# Nanobody mutations against small ubiquitin-related modifier (SUMO)

Target, SUMO: MNNTSQRFQISSTASRIDTYHEKQEGVKTENNDHINLKVAGQDGSVVQFKIKRHTPLSKLMKAYCERQGLTIRQIRFRFDGQPINETDTPAQLEMEDEDTIDVFQQQTGGLY

Starting nanobody, numbered sequentially along the chain: EVQLVESGGGLVQAGGSLRLSCVASGIDLGDHINAWYRQPPGNERDWVATIFGDITSYADSVKGRFTVSRDNAKNTLYLQMNSLEPEDTATYYCWDVDDDIWGQGTLVTVSS

Folding the sequences together gives this model.
């Protein structure tokens, strides 16, 4: 027995033509879920980021580089031993909460 | 003309809460990396939190107590600080990393 007598509409007088509605039975996505990822450097440092599962990891890598005072050319990022590509997302790589991304120094020859 | 202006600092008892605001003018915070730093009296400036889109990251000393957010429609960065401790006493600065613009700081004093 389905009953929707508890369904209500909130007419906001600020509204305009807006009617509150819920998107039901839409595509279930992991897009809005956040997970915590650790980024571990070879110097023993760990920085934790909270990121949505559908956000490109390139944005996390950029934030890490800015936090550490590094450029992307100086380091490489790997998850489960595999390089992270620019468009990879936590969802695509099947990352779970508290997973670790490893950072490796890229020898550029001019560091000294 | 381009500036970040922090507000919301003040004196608060340990265990209390404050919400800091950082209003940007002359630049659009939109797709930028933004951060909060703090400088305790007589000490170096320490990183507190970073936000980039839906990505956030926190220093260990504030994780679980502080929340960074941004309202792009208001061009304003926020720091919600809960469960404040005397060690949180500092001048708090916001930073637009992409344009390398700092605010003037707002003083937070947490008394026991």
């Amino acid at each position: 027995m389905n009953n929707t007598s508890q369904r209500f509409q909130i007419s906001s007088t600020a509204s305009r033509i807006d009617t509150y509605h819920e998107k039901q039975e839409g595509v279930k996505t992991e897009n809005n879920d956040h997970i915590n990822l650790k980024v571990a450097g070879q110097d023993g440092s760990v920085v934790q980021f909270k990121i949505k599962r559908h956000t490109p990891l390139s944005k996390l890598m950029k934030a890490y580089c800015e936090r550490q005072g590094l450029t992307i050319r100086q380091i490489r990022f790997r998850f489960d031993g595999q390089p992270i590509n620019e468009t990879d997302t936590p969802a695509q790589l099947e990352m779970e909460d508290e997973d670790t991304i490893d950072v490796f120094q890229q020898q550029t020859g001019g560091l000294y | 003309e381009v500036q970040l202006v922090e507000s919301g600092g003040g004196l608060v008892q340990a265990g209390g809460s404050l919400r800091l605001s950082c209003v940007a003018s002359g630049i659009d915070l939109g797709d930028h990396i933004n951060a909060w730093y703090r400088q305790p009296p007589g000490n170096e400036r320490d990183w507190v939190a970073t936000i980039f889109g839906d990505i956030t990251s926190y220093a260990d000393s504030v994780k679980g107590r502080f929340t960074v957010s941004r309202d792009n429609a208001k061009n304003t960065l926020y720091l919600q600080m809960n469960s404040l401790e005397p060690e949180d006493t500092a001048t708090y600065y916001c930073w637009d990393v992409d344009d390398d613009i700092w605010g003037q700081g707002t003083l937070v004093t947490v008394s026991s």

No assay was involved: every structure and outcome here is a computational prediction.

## Trial 1: Phe52Leu/Asp54Glu/Ile55Asn/Ser57Asp

All four sites lay in CDR2. Phe52 rested on target Lys59 and Lys62, Asp54 hydrogen-bonded to target Thr55 and the Lys52 backbone, and Ser57 to the target's Gln48 backbone. Ile55 sat among target Phe49, Ile51, Thr55, Lys59 and Leu60, between strand and helix.

The variant was predicted to bind far worse than the starting design, the first baseline. It had no reliable pose, and the four mutations could not be separated.

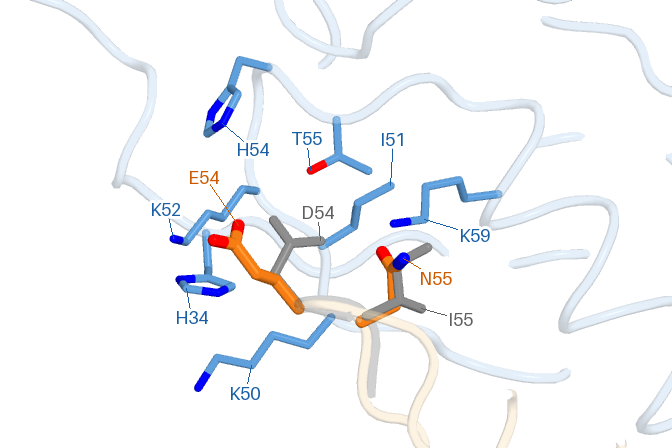
Ile55Asn and Asp54Glu on the baseline pose near target Ile51, Lys52 and Thr55, with old side chains gray, new ones orange and target residues blue. Each close-up shows one of several predicted models, with close polar atoms joined by dashes; the text counts only contacts that most of the models share.

## Trial 2: Asp31Glu/Phe52Ile/Ile55Tyr/Tyr58Phe

Alongside the two packing residues, Phe52 and Ile55, this trial changed Asp31 in CDR1 and Tyr58 in CDR2, which grazed target Lys59 and Gln48 respectively. Predicted binding was far worse, with no dependable placement. Tyr55 may have brought a hydroxyl into a largely nonpolar site.

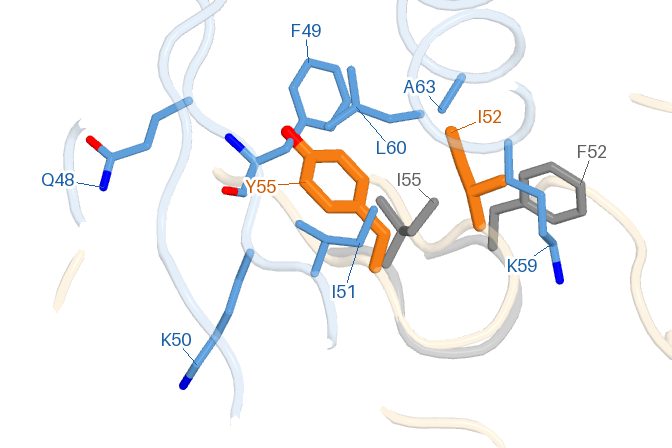
Ile55Tyr and Phe52Ile on the baseline pose, beside target Phe49, Ile51 and Leu60.

## Trial 3: Asp54Glu/Ile55Asn

This pair from trial 1 replaced a hydrogen-bonding aspartate and its hydrophobic neighbor. It was enough to make predicted binding far worse and leave the pose unresolved. Glutamate may overreach its partners, and asparagine is a poor match for nonpolar side chains.

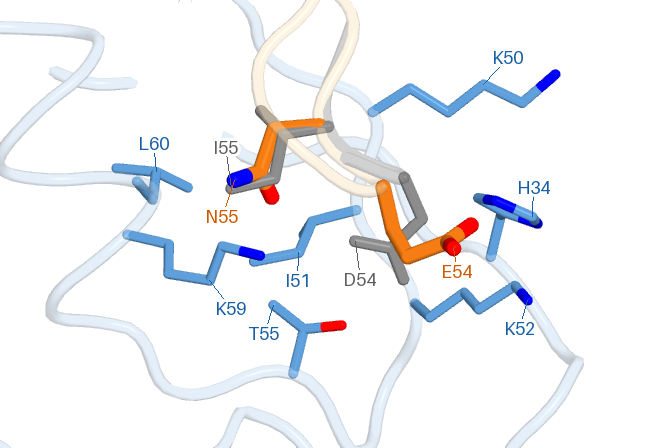
Ile55Asn and Asp54Glu on the baseline pose, near target Ile51, Thr55 and Leu60.

## Trial 4: Asp54Glu/Ser57Asp

Here Ile55 stayed, while the residues bonded to the target backbone at Lys52 and Gln48 changed. The nanobody was predicted to bind far worse and found no convincing position. Asp54Glu, shared with trials 1 and 3, became a suspect.

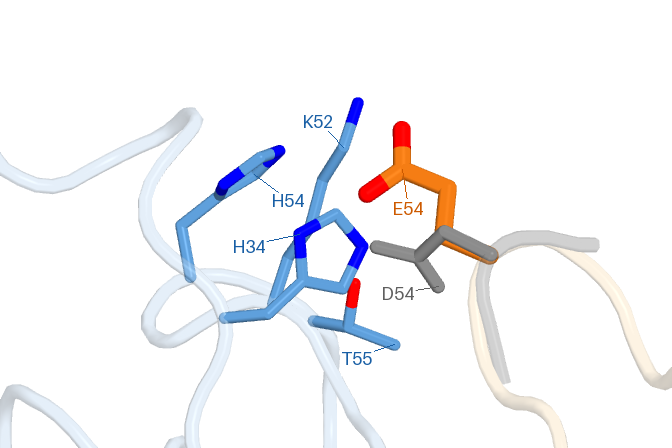
Asp54Glu on the baseline pose, with target His34, Lys52 and Thr55.

## Trial 5: Gly53Asp/Val97Thr

Gly53 in CDR2 had no consistent partner, and Val97 in CDR3 lay against Glu66 on the target helix. The pair was predicted to bind far better and became the baseline.

Asp53 formed a salt bridge with target Lys59, while Thr97 only brushed Glu66. The new charge pair was the likelier cause, although a polar threonine may also suit a glutamate neighbor better than valine does.

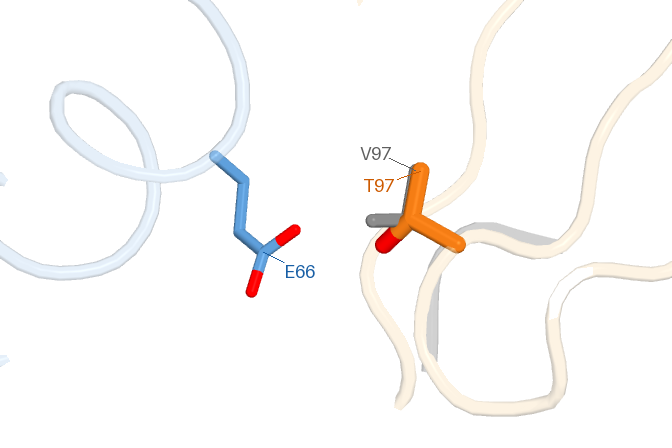
Val97Thr beside target Glu66.

## Trial 6: Phe52Val/Asp54Tyr

Phe52 covered the target's helical lysines, and Asp54 held the end of the adjacent strand. Binding was predicted to be far worse, and no trustworthy pose emerged. Valine offers less packing surface, and tyrosine probably could not reproduce the aspartate's short-range hydrogen bonds.

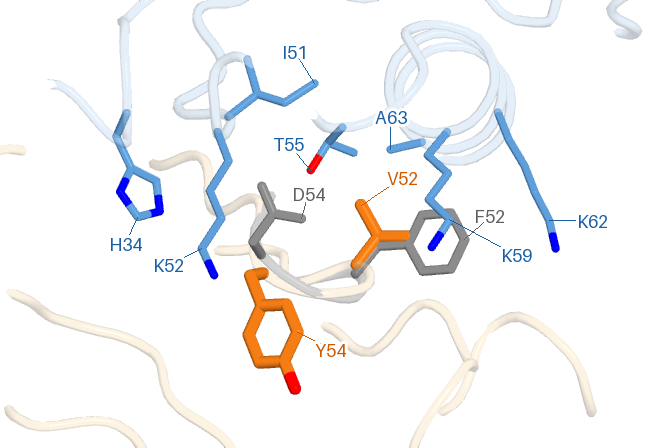
Asp54Tyr and Phe52Val on the baseline pose, near target Lys52, Thr55 and Lys59.

## Trial 7: Ile33Leu/Thr56Tyr/Ser57Ile/Asp98Trp

Ile33 in CDR1 touched target Lys62 and Glu66, and Asp98 in CDR3 formed a salt bridge with that lysine. Thr56 and Ser57 bonded to the target backbone at Lys50 and Gln48.

The prediction was for far worse binding, in a shifted pose. Tyr56 spread over target Lys28, Thr29, Glu30 and His34, Leu33 met Ala63, and Ile57 and Trp98 merely packed on Phe49 and Lys62. The new contacts apparently did not repay the lost Asp98 salt bridge and Asp54's lost bond to target Lys52.

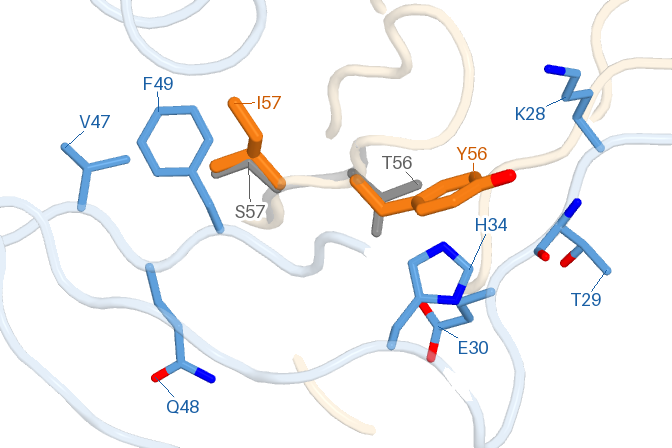
Thr56Tyr and Ser57Ile near target Lys28, Glu30 and Phe49, with the old binder laid onto the new pose.

## Trial 8: Ile33Val/Asn34Leu/Asp54Glu/Ile55Asn

The trial 3 pair was joined by CDR1 mutations at Ile33, which lay on the target helix, and Asn34, which had no regular contact. This variant was predicted to bind worse, and it docked differently.

Val33 met target Lys59 and Ala63, while Leu34 stayed unengaged. Glu54 formed a salt bridge with target Lys50, and Asn55 bonded to its backbone. Losing the packing on target Ile51 and Leu60 plausibly outweighed these bonds.

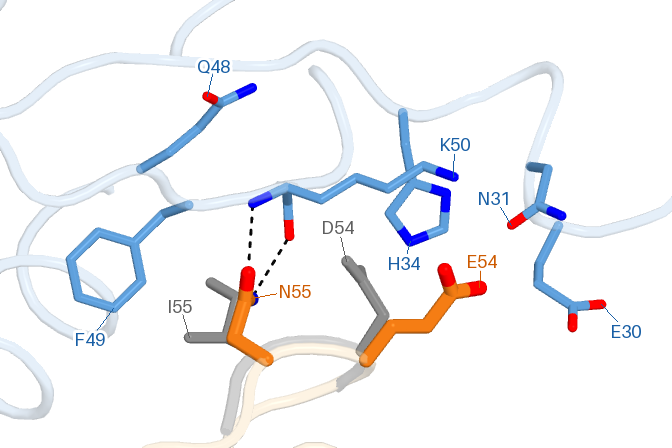
Ile55Asn and Asp54Glu near target Phe49 and Lys50, with the old binder laid onto the new pose.

## Trial 9: Asp54Glu/Ile55Phe

Asp54 was lengthened again, while Ile55, between target Phe49 and Leu60, became aromatic. The design was predicted to bind far worse, without a settled pose. Since Glu54 had accompanied several losses, this said little about phenylalanine.

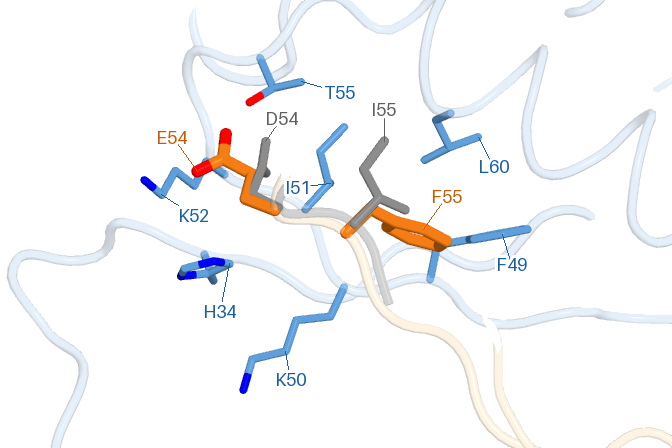
Ile55Phe and Asp54Glu on the baseline pose, among target Phe49, Ile51 and Thr55.

## Trial 10: Asp54Trp

Only Asp54, the partner of target Lys52 and Thr55, changed. Predicted binding became far worse, and the complex could not be placed reliably. This isolated position 54, suggesting that a bulky ring cannot stand in for a small hydrogen-bond acceptor there.

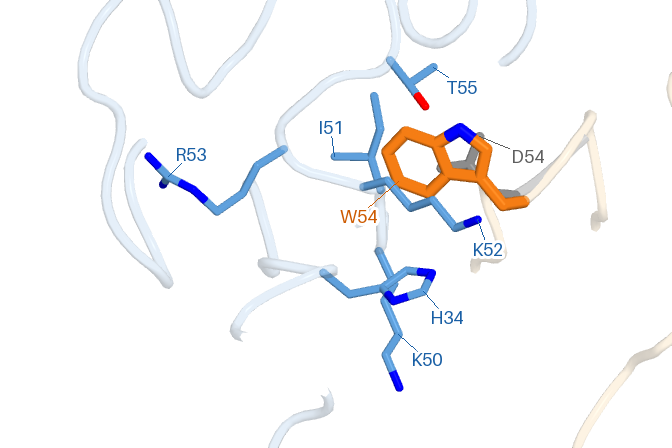
Asp54Trp on the baseline pose, beside target His34, Lys52 and Thr55.

## Trial 11: Phe52Asp/Ile55Met/Thr56Ser/Tyr58Leu

These CDR2 mutations replaced both packing residues, Thr56 with its backbone bond to target Lys50, and the peripheral Tyr58. The variant was predicted to bind far worse despite keeping Asp54. With no credible pose, the contacts could not explain why.

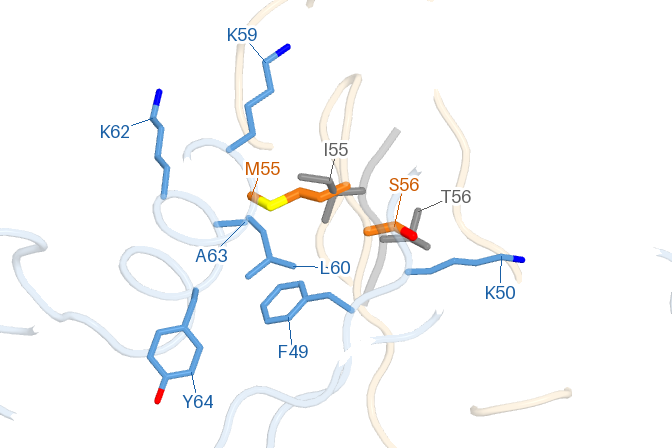
Ile55Met and Thr56Ser on the baseline pose, near target Phe49, Lys50 and Leu60.

## Trial 12: Phe52Leu/Asp53Leu/Ile55Leu/Ser57Lys

Leucines replaced the two packing residues and Asp53, the partner of target Lys59, while lysine replaced Ser57 beside target Phe49. Far worse binding was predicted, with the pose uncertain. Removing an acid and adding a base probably suited this lysine-rich surface poorly.

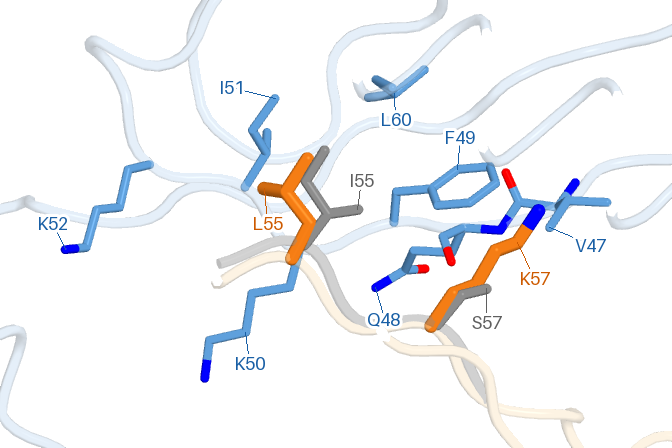
Ile55Leu and Ser57Lys on the baseline pose, near target Gln48, Phe49 and Ile51.

## Trial 13: Ile33Val

Ile33, against target Lys62 and Glu66, was shortened by one carbon, this time alone. The variant was predicted to bind better and was carried forward.

Val33 kept both contacts, Phe52 reached target Ala63, and Thr97 gained a hydrogen bond to target Glu66. The smaller side chain may have let its neighbors settle closer to the helix; any such benefit had been masked in trial 8.

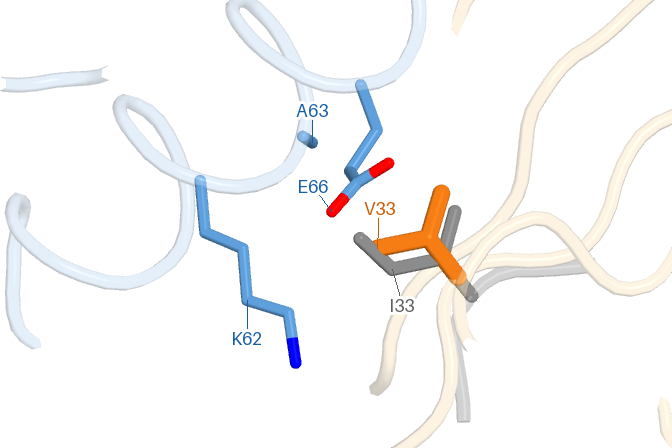
Ile33Val with target Lys62, Ala63 and Glu66.

## Trial 14: Phe52Thr/Ile55Phe/Ser57Asp/Asp100Lys

Phe52 now touched target Lys59, Lys62 and Ala63, Ile55 occupied the hydrophobic groove, and Ser57 bonded to the target's Gln48 backbone. Asp100 in CDR3 had no steady partner. Predicted binding was better, making this the baseline.

The pose shifted. Phe55 kept the groove contacts and added target Ala63, Thr52 touched only Lys59, and Asp57 formed a salt bridge with Arg67. Binder Asp31 and Tyr37 gained hydrogen bonds to target Lys59 and Glu66, Thr56 lost its backbone bond, and Lys100 remained unpaired.

Shrinking residue 52 may have made room for a ring at 55, though no mutation was isolated. Phe55 and Asp57 had previously appeared only with Glu54, pointing again to that glutamate.

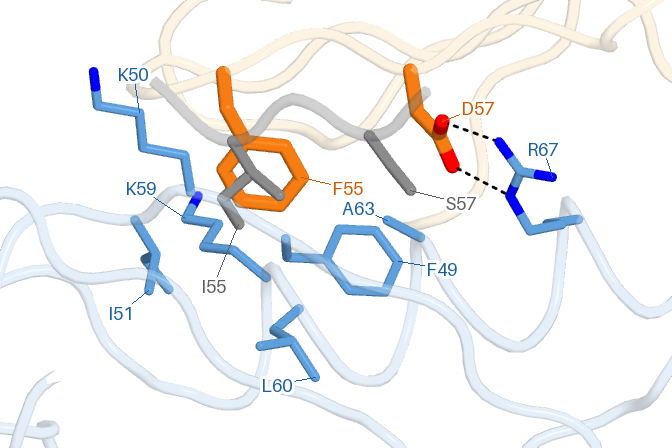
Ile55Phe and Ser57Asp with target Phe49, Leu60, Ala63 and Arg67.

## Trial 15: Leu29Ile/Thr52Leu/Asp54Glu/Phe55Asn

Leu29 in CDR1 was unengaged, Thr52 touched target Lys59, and Phe55 filled the groove. Asp54 now bonded to target His34 as well as Lys52 and Thr55. This combination was predicted to bind far worse.

In a displaced pose, Ile29 stayed idle and Leu52 added target Ile51. Glu54 only skimmed target His34 and Lys50, while Asn55 kept Phe49 and bonded to the Lys50 backbone. As in trial 8, CDR2 seemed to have lost its hold in the groove.

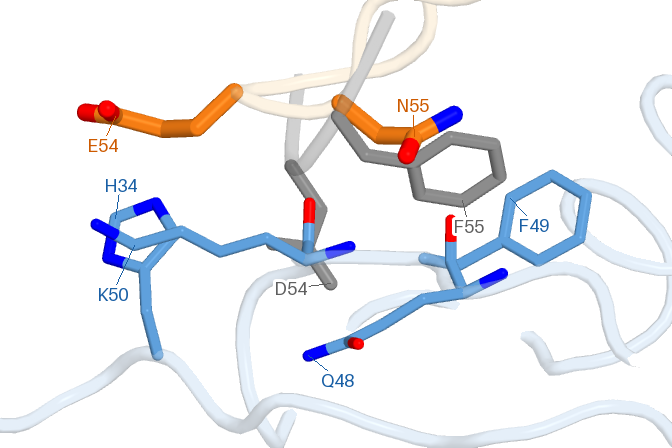
Phe55Asn and Asp54Glu near target His34, Phe49 and Lys50, with the old binder laid onto the new pose.

## Trial 16: Asp54Glu/Phe55Trp/Asp57Asn/Thr97Asp

Besides Asp54 and Phe55, this trial changed Asp57, paired with target Arg67, and Thr97, hydrogen-bonded to target Glu66. The outcome was far worse predicted binding and no clear pose. Beyond the recurring Glu54, Asn57 gave up a salt bridge and Asp97 probably faced a like charge.

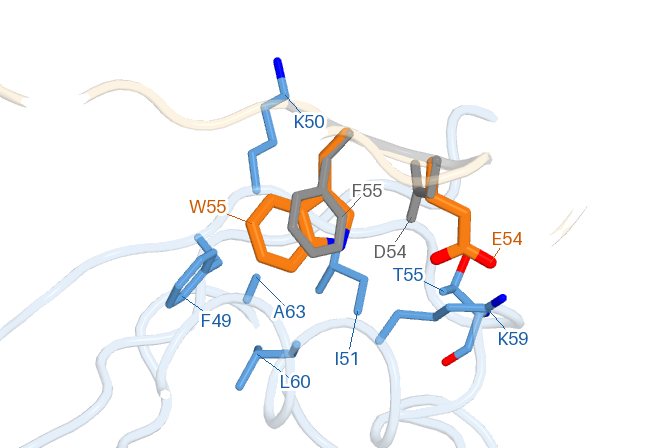
Phe55Trp and Asp54Glu on the baseline pose, near target Phe49, Thr55 and Leu60.

## Trial 17: Asp31Asn/Val33Ser/Thr50Val/Phe55Leu

All four residues met the target helix: Asp31 at Lys59, Val33 at Lys59 and Lys62, Thr50 (CDR2) at Ala63, and Phe55 at Leu60 and its neighbors. The variant was predicted to bind far worse, its placement unreliable. Reduced nonpolar packing at 33 and 55 was one possible cause.

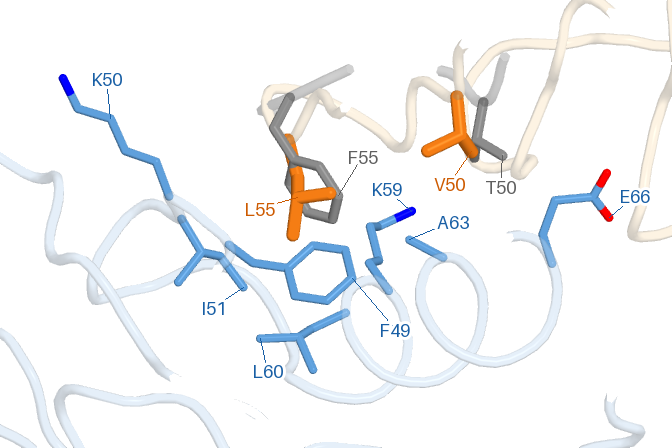
Phe55Leu and Thr50Val with target Phe49, Leu60 and Ala63.

## Trial 18: Asp31Gly/Asp53Arg/Tyr58Ile/Thr97Ser

Asp31 and Tyr58 made backbone hydrogen bonds with target Lys59 and Arg67. Asp53 by now only grazed Lys59, and Thr97 touched target Lys62 and Glu66. Binding was predicted to be far worse, with no secure pose. Removing two acids and adding arginine near Lys59 may have introduced repulsion.

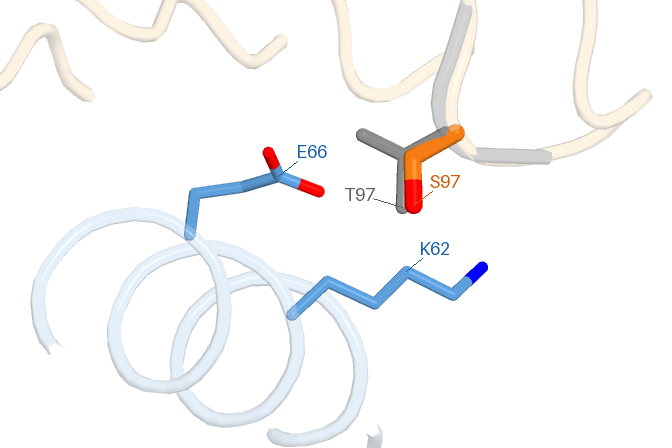
Thr97Ser on the baseline pose, beside target Lys62 and Glu66.

## The resulting design and the target's preferences

The best design came from trial 14. It carried Ile33Val/Phe52Thr/Gly53Asp/Ile55Phe/Ser57Asp/Val97Thr/Asp100Lys and was predicted to bind far better than the start, with a confidently modelled interface.

Final nanobody: EVQLVESGGGLVQAGGSLRLSCVASGIDLGDHVNAWYRQPPGNERDWVATITDDFTDYADSVKGRFTVSRDNAKNTLYLQMNSLEPEDTATYYCWDTDDKIWGQGTLVTVSS

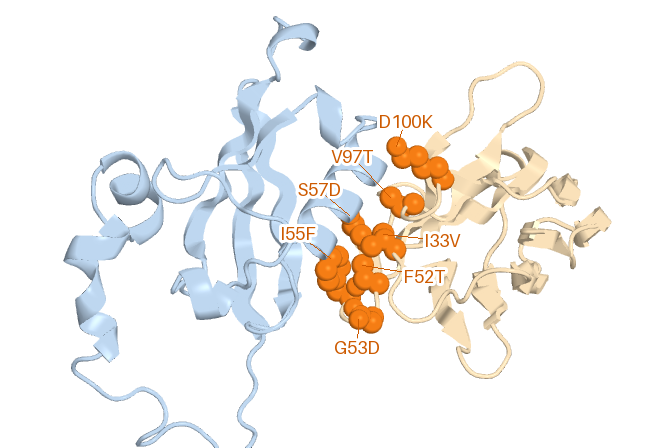
The whole final complex, with the target pale blue, the binder pale orange and side chains that differ from the start as orange spheres.

The predictions favored a CDR2 anchored between the target's strand and helix. Binder position 54 called for aspartate, bonding to target His34, Lys52 and Thr55. Position 55 called for a hydrophobe against target Phe49, Ile51, Leu60 and Ala63: isoleucine served, as did phenylalanine alongside a small Thr52.

Along the helix, the predictions favored a compact valine at binder position 33 and acids facing the basic residues: Asp57 at target Arg67, Asp98 at Lys62, and Asp53 near Lys59, though that last bridge faded. Target Glu66 took hydrogen bonds from binder Tyr37, Trp95 and Thr97.

They argued most consistently against glutamate or an aromatic at 54 and asparagine at 55. Basic residues at 53 or 57 and an acid at 97 also looked unfavorable, although each was seen only among other mutations.